Biochemist: The target is carboxylesterase NlhH from Pseudomonas aeruginosa, possibly just one domain: MPACRQALSLGELDEALDGRRLLVAGDSAGGNLAAALCLALRDSGAPSPAAQILLYPLLSAAPSPSRIDCADAPLLGLGDVQACLDAYLPLAALHRQPLALPLEAADFTGLPPAFVAVAEFDPLRDDGERYGAALRAAGGEAGFYPGSGLVHGCLRGHGIDEVEALHEALRRAVQGFLAEDSGER

The starting minibinder has 63 residues: MSYEEIIEKLKELIEKYLKKGKKAIVYFEFLDNKFFFAVFVNGKIEVYIYSKDGELIEKIRED

Folding the sequences together gives this model.
């Protein structure tokens, strides 16, 4: 079951289907898929989702300060990141391809607005931060949730104030993205 | 199934929903070497589970 089910499955999808709004979302390697899909749709000239929602996403295989600083972080350390890359993208040539690792992209124009959340104690923190920055530098929109006090995979936790705050921020972002074109053209 | 083939399957699924004009959220996870695609539409959840090789293992409807 998706970790964000509570925040994403609330009645934000009501019967008033006045727009063609699709959001893509994911956490960790699922965040990679969401971002990569947006790149693939753009590159093929297909219609884009209304937004991408990226939760502590895996977007690079390159070294980064957070990978070093959080190498021994709880729940996901640097060794776990490498194991995930080996399982998810076993061919080393994929590690340089934007459709496999979105931070390899040379062009961040024409991508959907994003909500990017990272966790402070996470080797992948810089991936999300850099992706949001790249979108903004290209003139796009990227909301950023810094995740102070959070760890990788934190959305699976319950009864923790910092996790509940992230759920609420995510709910507001989803509601905002789904409402943007309703009634406006 | 290569990663590129998985992306192509996802493009086809997304284009289908984009053309239908319905509000939807598609949520992706990779867990235990499987891909999970949760589609939230009209207050319902459908989960598609694919093997790492891209074969559909299971489809779950949650009412």

Where does it sit?

Structural biologist: Its first strand pairs with the target's strand around Leu23 and Ala25, while its helix lies against target Leu33, Leu37 and Leu41. All structures and binding outcomes here are computed, not measured.

Biochemist: Take Phe35→Leu with Phe40→Ile, in the binder's second strand.

Structural biologist: Phe35 touches target Leu33 and Tyr88; Phe40 touches target Arg5 and Leu8. Predicted binding is reduced. Leu35 keeps only Leu33 and Ile40 just grazes Leu8, suggesting the smaller side chains fall short.

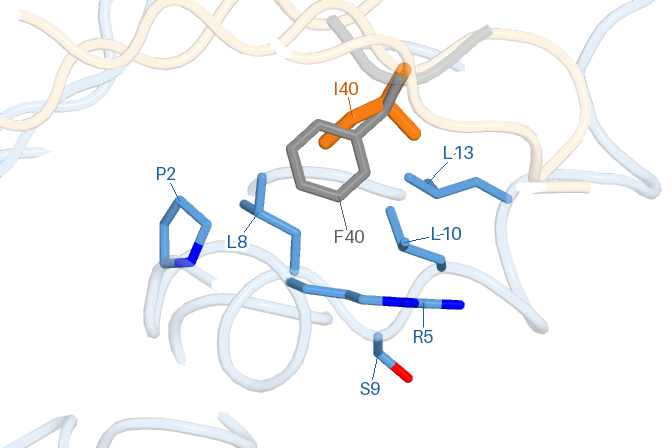
Phe40→Ile near target Arg5 and Leu8, with the old side chain gray, the new orange and target residues blue. These views use one predicted model apiece and draw its polar contacts as dashes; some don't hold up in repeat predictions, and the text doesn't count them.

Biochemist: What about Ile7→Thr with Phe35→Tyr?

Structural biologist: Helix residue Ile7 skims target Leu33, Leu37 and their neighbors; Phe35 meets Leu33 and Tyr88. Predicted binding is essentially unchanged, so the parent sequence stays. Tyr35 preserves both ring contacts, and Thr7 remains peripheral.

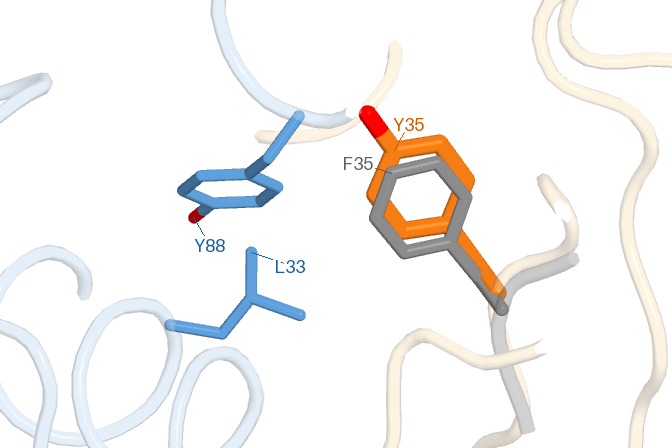
Phe35→Tyr beside target Leu33 and Tyr88.

Biochemist: And Glu29→Trp, in the first strand?

Structural biologist: Glu29 touches target Pro2, hydrogen-bonds to Ala3's backbone and forms a salt bridge with Arg156, but lies near the negative Asp27. The variant is favored by the calculation and becomes the parent sequence. Trp29 covers target Met1 and Pro2. Nonpolar contact and relief from repulsion probably outweigh the lost polar bonds.

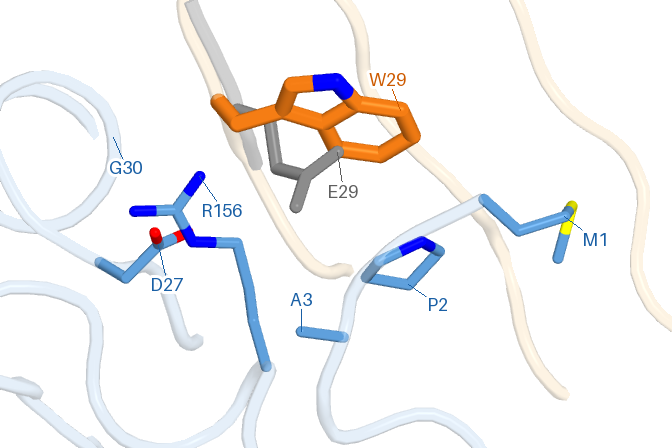
Glu29→Trp among target Met1, Pro2, Asp27 and Arg156.

Biochemist: Tyr3→Glu with Leu18→Arg, at opposite ends of the helix?

Structural biologist: Tyr3 nestles among target Leu33, Tyr88, Leu89, Leu99 and Ala100, also making hydrogen bonds; Leu18 touches target Leu22, Pro47 and Ser48. This is a large predicted loss. Glu3 retains only Ala100, and Arg18 only Pro47, with a backbone hydrogen bond. Charges likely suit these greasy patches poorly.

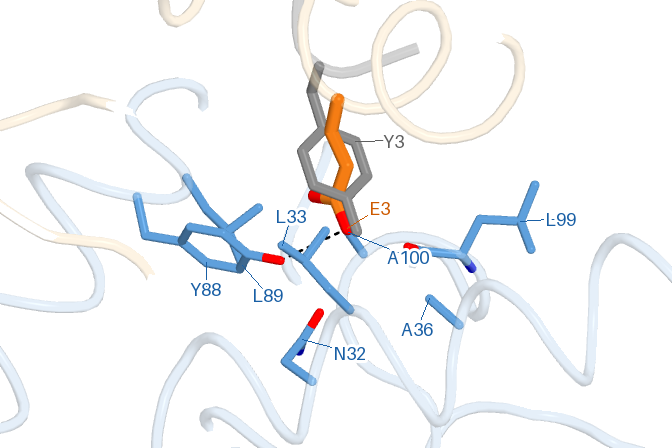
Tyr3→Glu near target Tyr88, Leu99 and Ala100.

Biochemist: How do the loop replacements Lys23→Tyr and Asn33→Val fare?

Structural biologist: Lys23 rests against target Leu17 and Leu178, while Asn33 brushes target Ala87. The pair comes out far behind in the prediction. The binder cannot be placed reliably, so contacts offer no explanation.

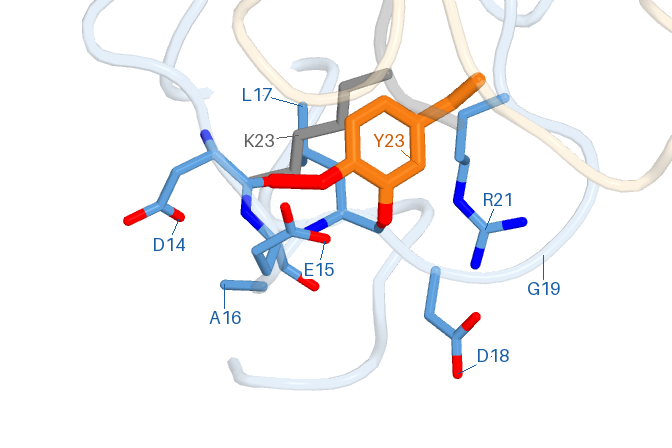
Lys23→Tyr near target Asp14, Leu17 and Arg21.

Biochemist: Phe28→Val together with Phe35→Tyr?

Structural biologist: First-strand Phe28 contacts target Val24, Gly30, Leu33, Ala34 and Leu37; Phe35 contacts Leu33 and Tyr88. Predicted binding is improved, and both are carried forward. Val28 keeps Gly30, Leu33 and the backbone pairing with target Ala25, while Tyr35 keeps its partners. Valine's preference for strands may help, but neither replacement is isolated.

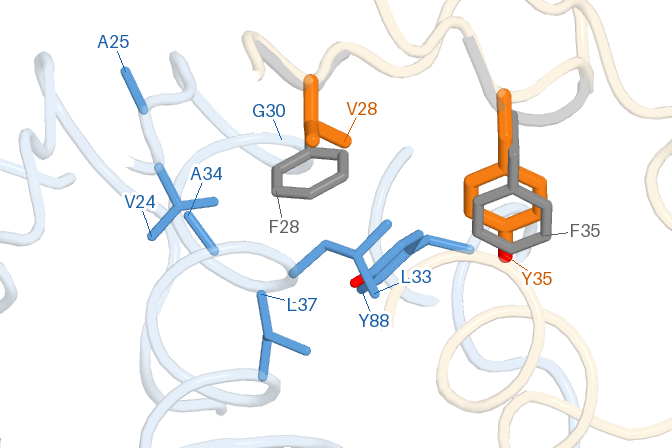
Phe28→Val and Phe35→Tyr around target Ala25, Leu33 and Tyr88.

Biochemist: Lys23→Tyr with Tyr35→Met?

Structural biologist: Lys23 now touches target Leu13 and Leu178, bonding to the latter's backbone; Tyr35 spans Leu33 and Tyr88. The calculation strongly disfavors this variant. Tyr23 gains contacts, including a hydrogen bond to target Asp14, but Met35 hardly reaches Leu33. Losing that ring may matter, though either replacement could be responsible.

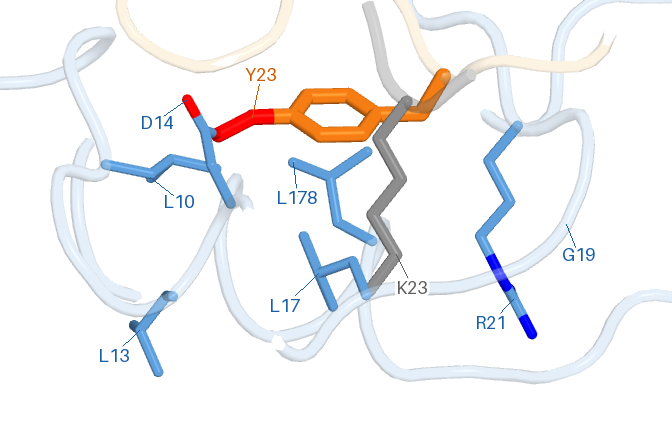
Lys23→Tyr among target Asp14, Leu17 and Leu178.

Biochemist: Val28→Asn with Phe30→Ser, along the first strand?

Structural biologist: Val28 meets target Gly30 and Leu33; Phe30 meets target Ala29, Ala87 and Tyr88. The result is a predicted loss. Asn28 adds hydrogen bonds to the backbone of target Ala25 and Gly30, but Ser30 only skims Ala29. The new bonds apparently cannot repay the lost nonpolar surface.

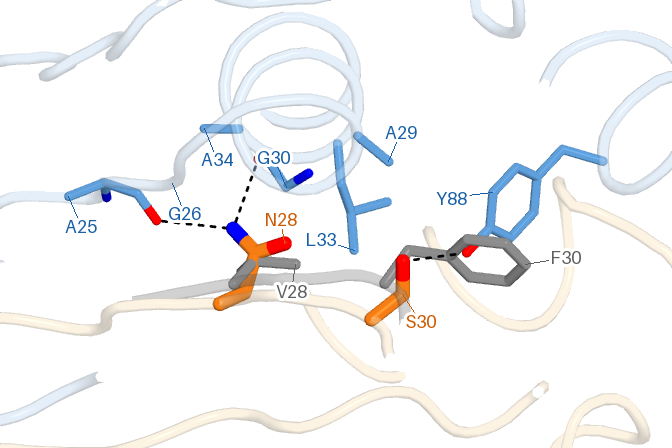
Val28→Asn and Phe30→Ser near target Ala29, Gly30 and Tyr88.

Biochemist: Tyr27→His alone?

Structural biologist: In the same strand, Tyr27 touches target Pro2, Cys4, Leu8, Leu55 and Ala25 through Asp27, hydrogen-bonding to that aspartate. The variant comes out behind in the prediction. His27 keeps the bond but loses both leucines, so weaker hydrophobic contact is a plausible cause.

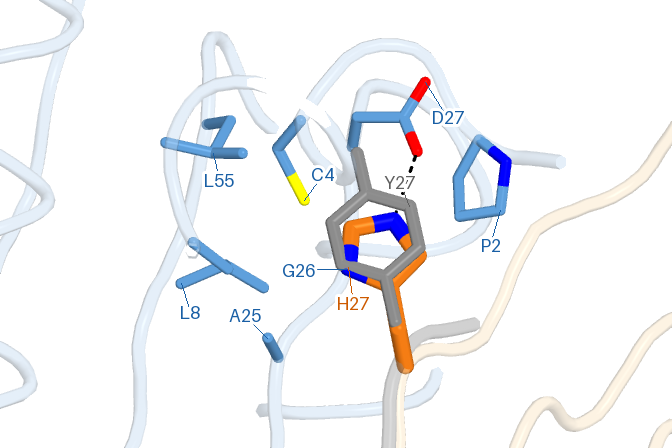
Tyr27→His among target Leu8, Asp27 and Leu55.

Biochemist: What does Tyr35→Asp do?

Structural biologist: It removes the ring lying against target Leu33 and Tyr88. Predicted binding is sharply reduced, and no dependable binding arrangement emerges. A short, charged side chain presumably cannot cover this hydrophobic patch.

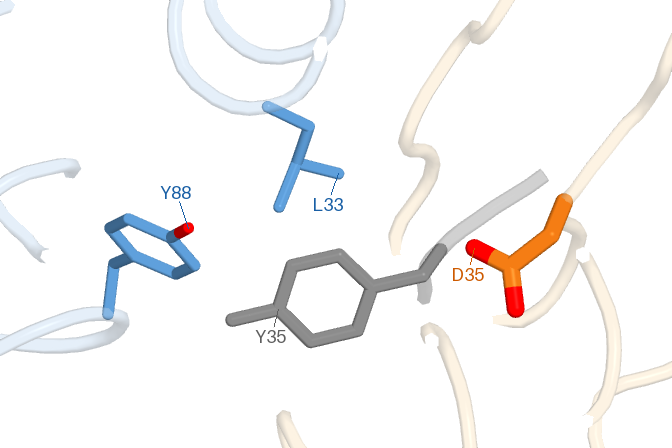
Tyr35→Asp beside target Leu33 and Tyr88.

Biochemist: Ile6→Trp with Lys22→Asn?

Structural biologist: Ile6, in the helix, contacts target Leu33; Lys22, in a loop, forms a salt bridge with target Glu15. The predicted loss is large. Trp6 finds no consistent partner, and Asn22 merely brushes target Gly19 through Arg21. Either lost interaction could contribute.

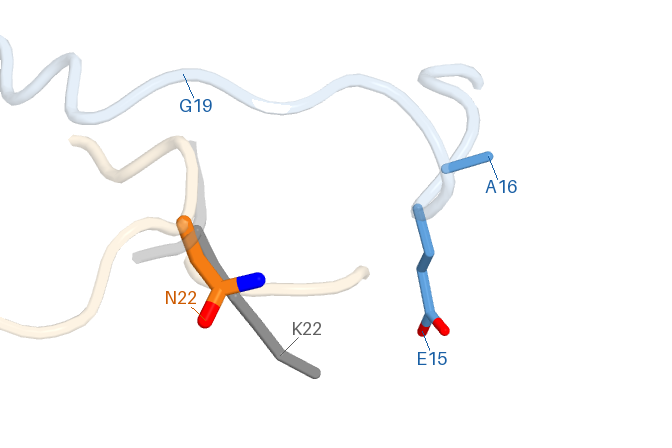
Lys22→Asn near target Glu15 and Gly19.

Biochemist: And Ile14→Gln, in the helix?

Structural biologist: Ile14 sits against target Leu22 and Leu37. Glutamine is heavily disfavored by the calculation. It touches target Leu22 and Leu41 and bonds to Pro47's backbone, but gives up Leu37. Burying an amide among leucines probably costs more than that bond returns.

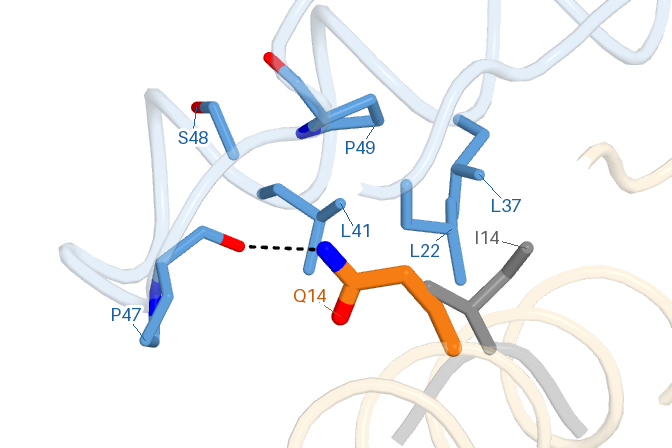
Ile14→Gln among target Leu22, Leu37, Leu41 and Pro47.

Biochemist: Leu18→Asn with Lys23→Glu?

Structural biologist: Leu18 contacts target Leu22 and Pro47; Lys23 contacts target Leu13 and Leu178. Together they fall far behind in the prediction. Asn18 scarcely reaches its partners. Glu23 bonds to the backbone of target Asp18 and Gly19, but approaches Asp18's negative charge. Lost packing and repulsion may both contribute.

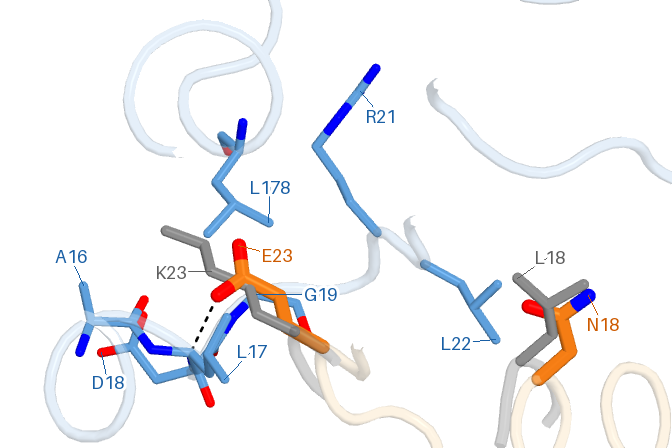
Leu18→Asn and Lys23→Glu near target Asp18, Leu22 and Leu178.

Biochemist: Phe30→Trp?

Structural biologist: Phe30 lies against target Ala29, Ala87 and Tyr88. The calculation finds little difference, and phenylalanine stays. Trp30 keeps those contacts and adds target Cys84, suggesting room for a larger ring without a clear reward.

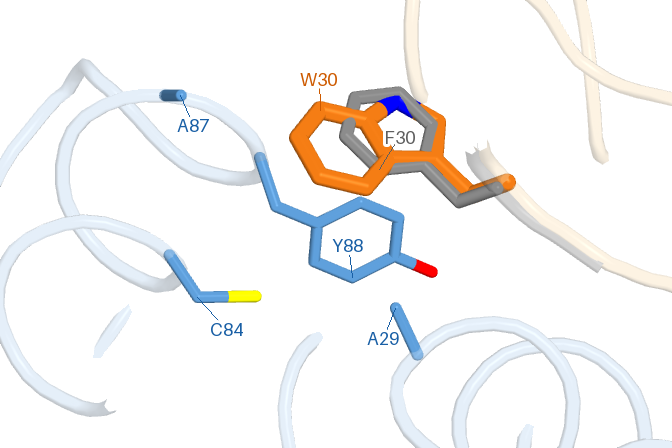
Phe30→Trp beside target Cys84, Ala87 and Tyr88.

Biochemist: Leu18→Ile?

Structural biologist: Leu18 touches target Leu22 and Pro47. Predicted binding is about the same, so leucine remains. Ile18 makes the same contacts; hydrophobic character seems to matter more than branching.

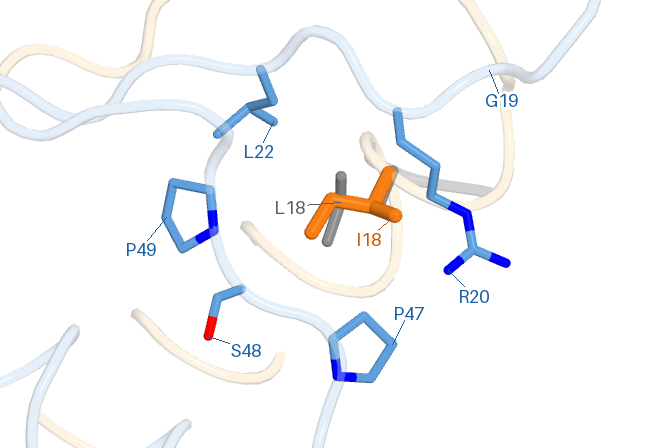
Leu18→Ile beside target Leu22 and Pro47.

Biochemist: Tyr17→Trp with Val47→Thr?

Structural biologist: Helix residue Tyr17 grazes target Leu22, and third-strand Val47 touches target Met1. This is a predicted gain, and the variant becomes the parent sequence. Trp17 still only grazes Leu22, while Thr47 has no persistent target contact. Nearby helix contacts shift, but they do not clearly explain the gain.

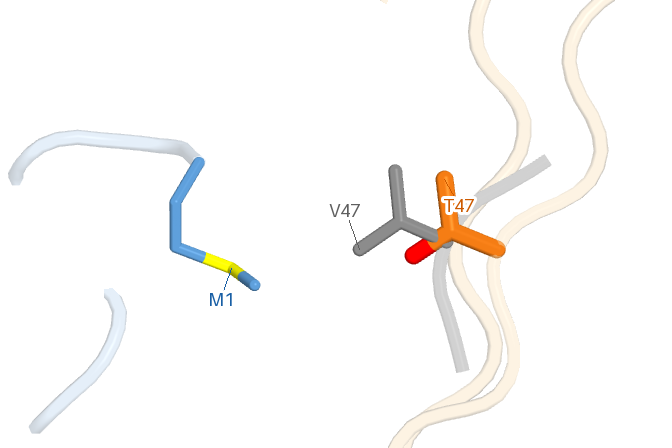
Val47→Thr near target Met1.

Biochemist: Lys23→Pro with Val26→Ile?

Structural biologist: Lys23 now meets target Asp14 and Leu178; first-strand Val26 touches target Leu22 and pairs with the backbone of Leu23 and Ala25. The pair is disfavored by the calculation. Ile26 preserves those interactions, whereas Pro23 touches only target Leu17. That points tentatively to proline, which loses the charge and stiffens the loop.

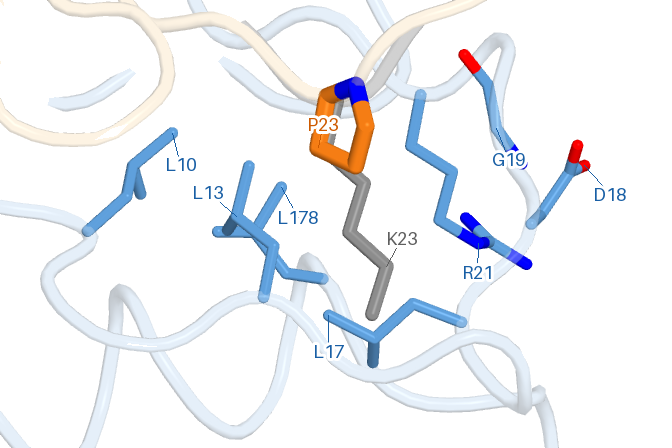
Lys23→Pro near target Leu17 and Leu178.

Biochemist: Trp17→Tyr with Tyr27→Val?

Structural biologist: Trp17 skims target Leu22; Tyr27 contacts target Pro2, Cys4, Leu8 and Ala25 through Asp27, with hydrogen bonds to Asp27. Predicted binding is roughly unchanged, and the parent sequence stands. Tyr17 stays marginal, and Val27 touches just target Arg5 and Leu8. Unlike histidine, valine keeps Leu8, which may matter more than the hydrogen bonds, though the paired replacement clouds this.

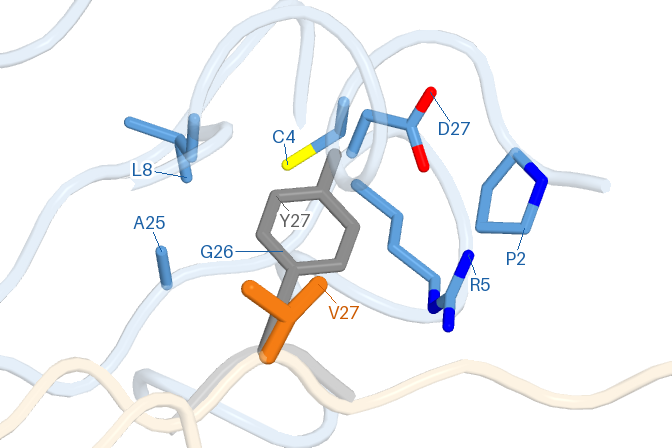
Tyr27→Val near target Arg5, Leu8 and Asp27.

Biochemist: Which design is best overall?

Structural biologist: The one carrying Tyr17→Trp, Phe28→Val, Glu29→Trp, Phe35→Tyr and Val47→Thr. It comes out far ahead of the start in the prediction, with a confidently modelled interface: MSYEEIIEKLKELIEKWLKKGKKAIVYVWFLDNKYFFAVFVNGKIETYIYSKDGELIEKIRED

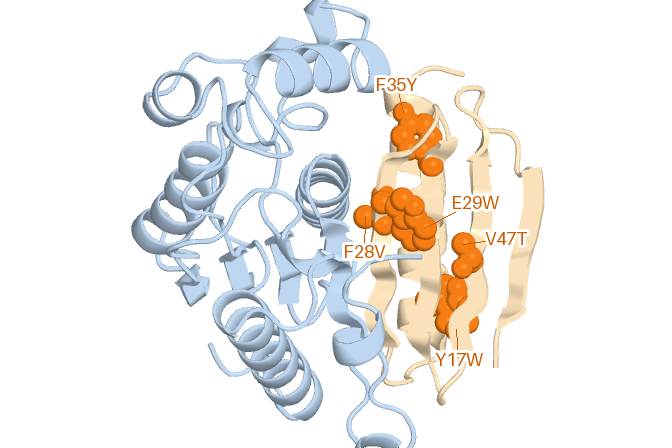
The final complex, with the target pale blue, the binder pale orange and side chains differing from the start as orange spheres.

Biochemist: So what does this target want from a binder?

Structural biologist: The predictions favor backbone pairing through binder positions 24, 26 and 28, surrounded by hydrophobic side chains. They favor tryptophan over glutamate at 29, against target Met1 and Pro2, and aromatic rings at 3, 30 and 35 around target Tyr88. Positions 14 and 18 suit aliphatic residues near the target's leucines. Position 27 appears to need contact with target Leu8, while valine suffices at 28.

They disfavor aspartate at 35, glutamine at 14 and histidine at 27. Evidence from paired replacements, which is less certain, argues against charges at 3 and 18 and for keeping Lys22, Lys23 and Phe40. Above all, the predictions discourage trading hydrophobic contact for an extra hydrogen bond.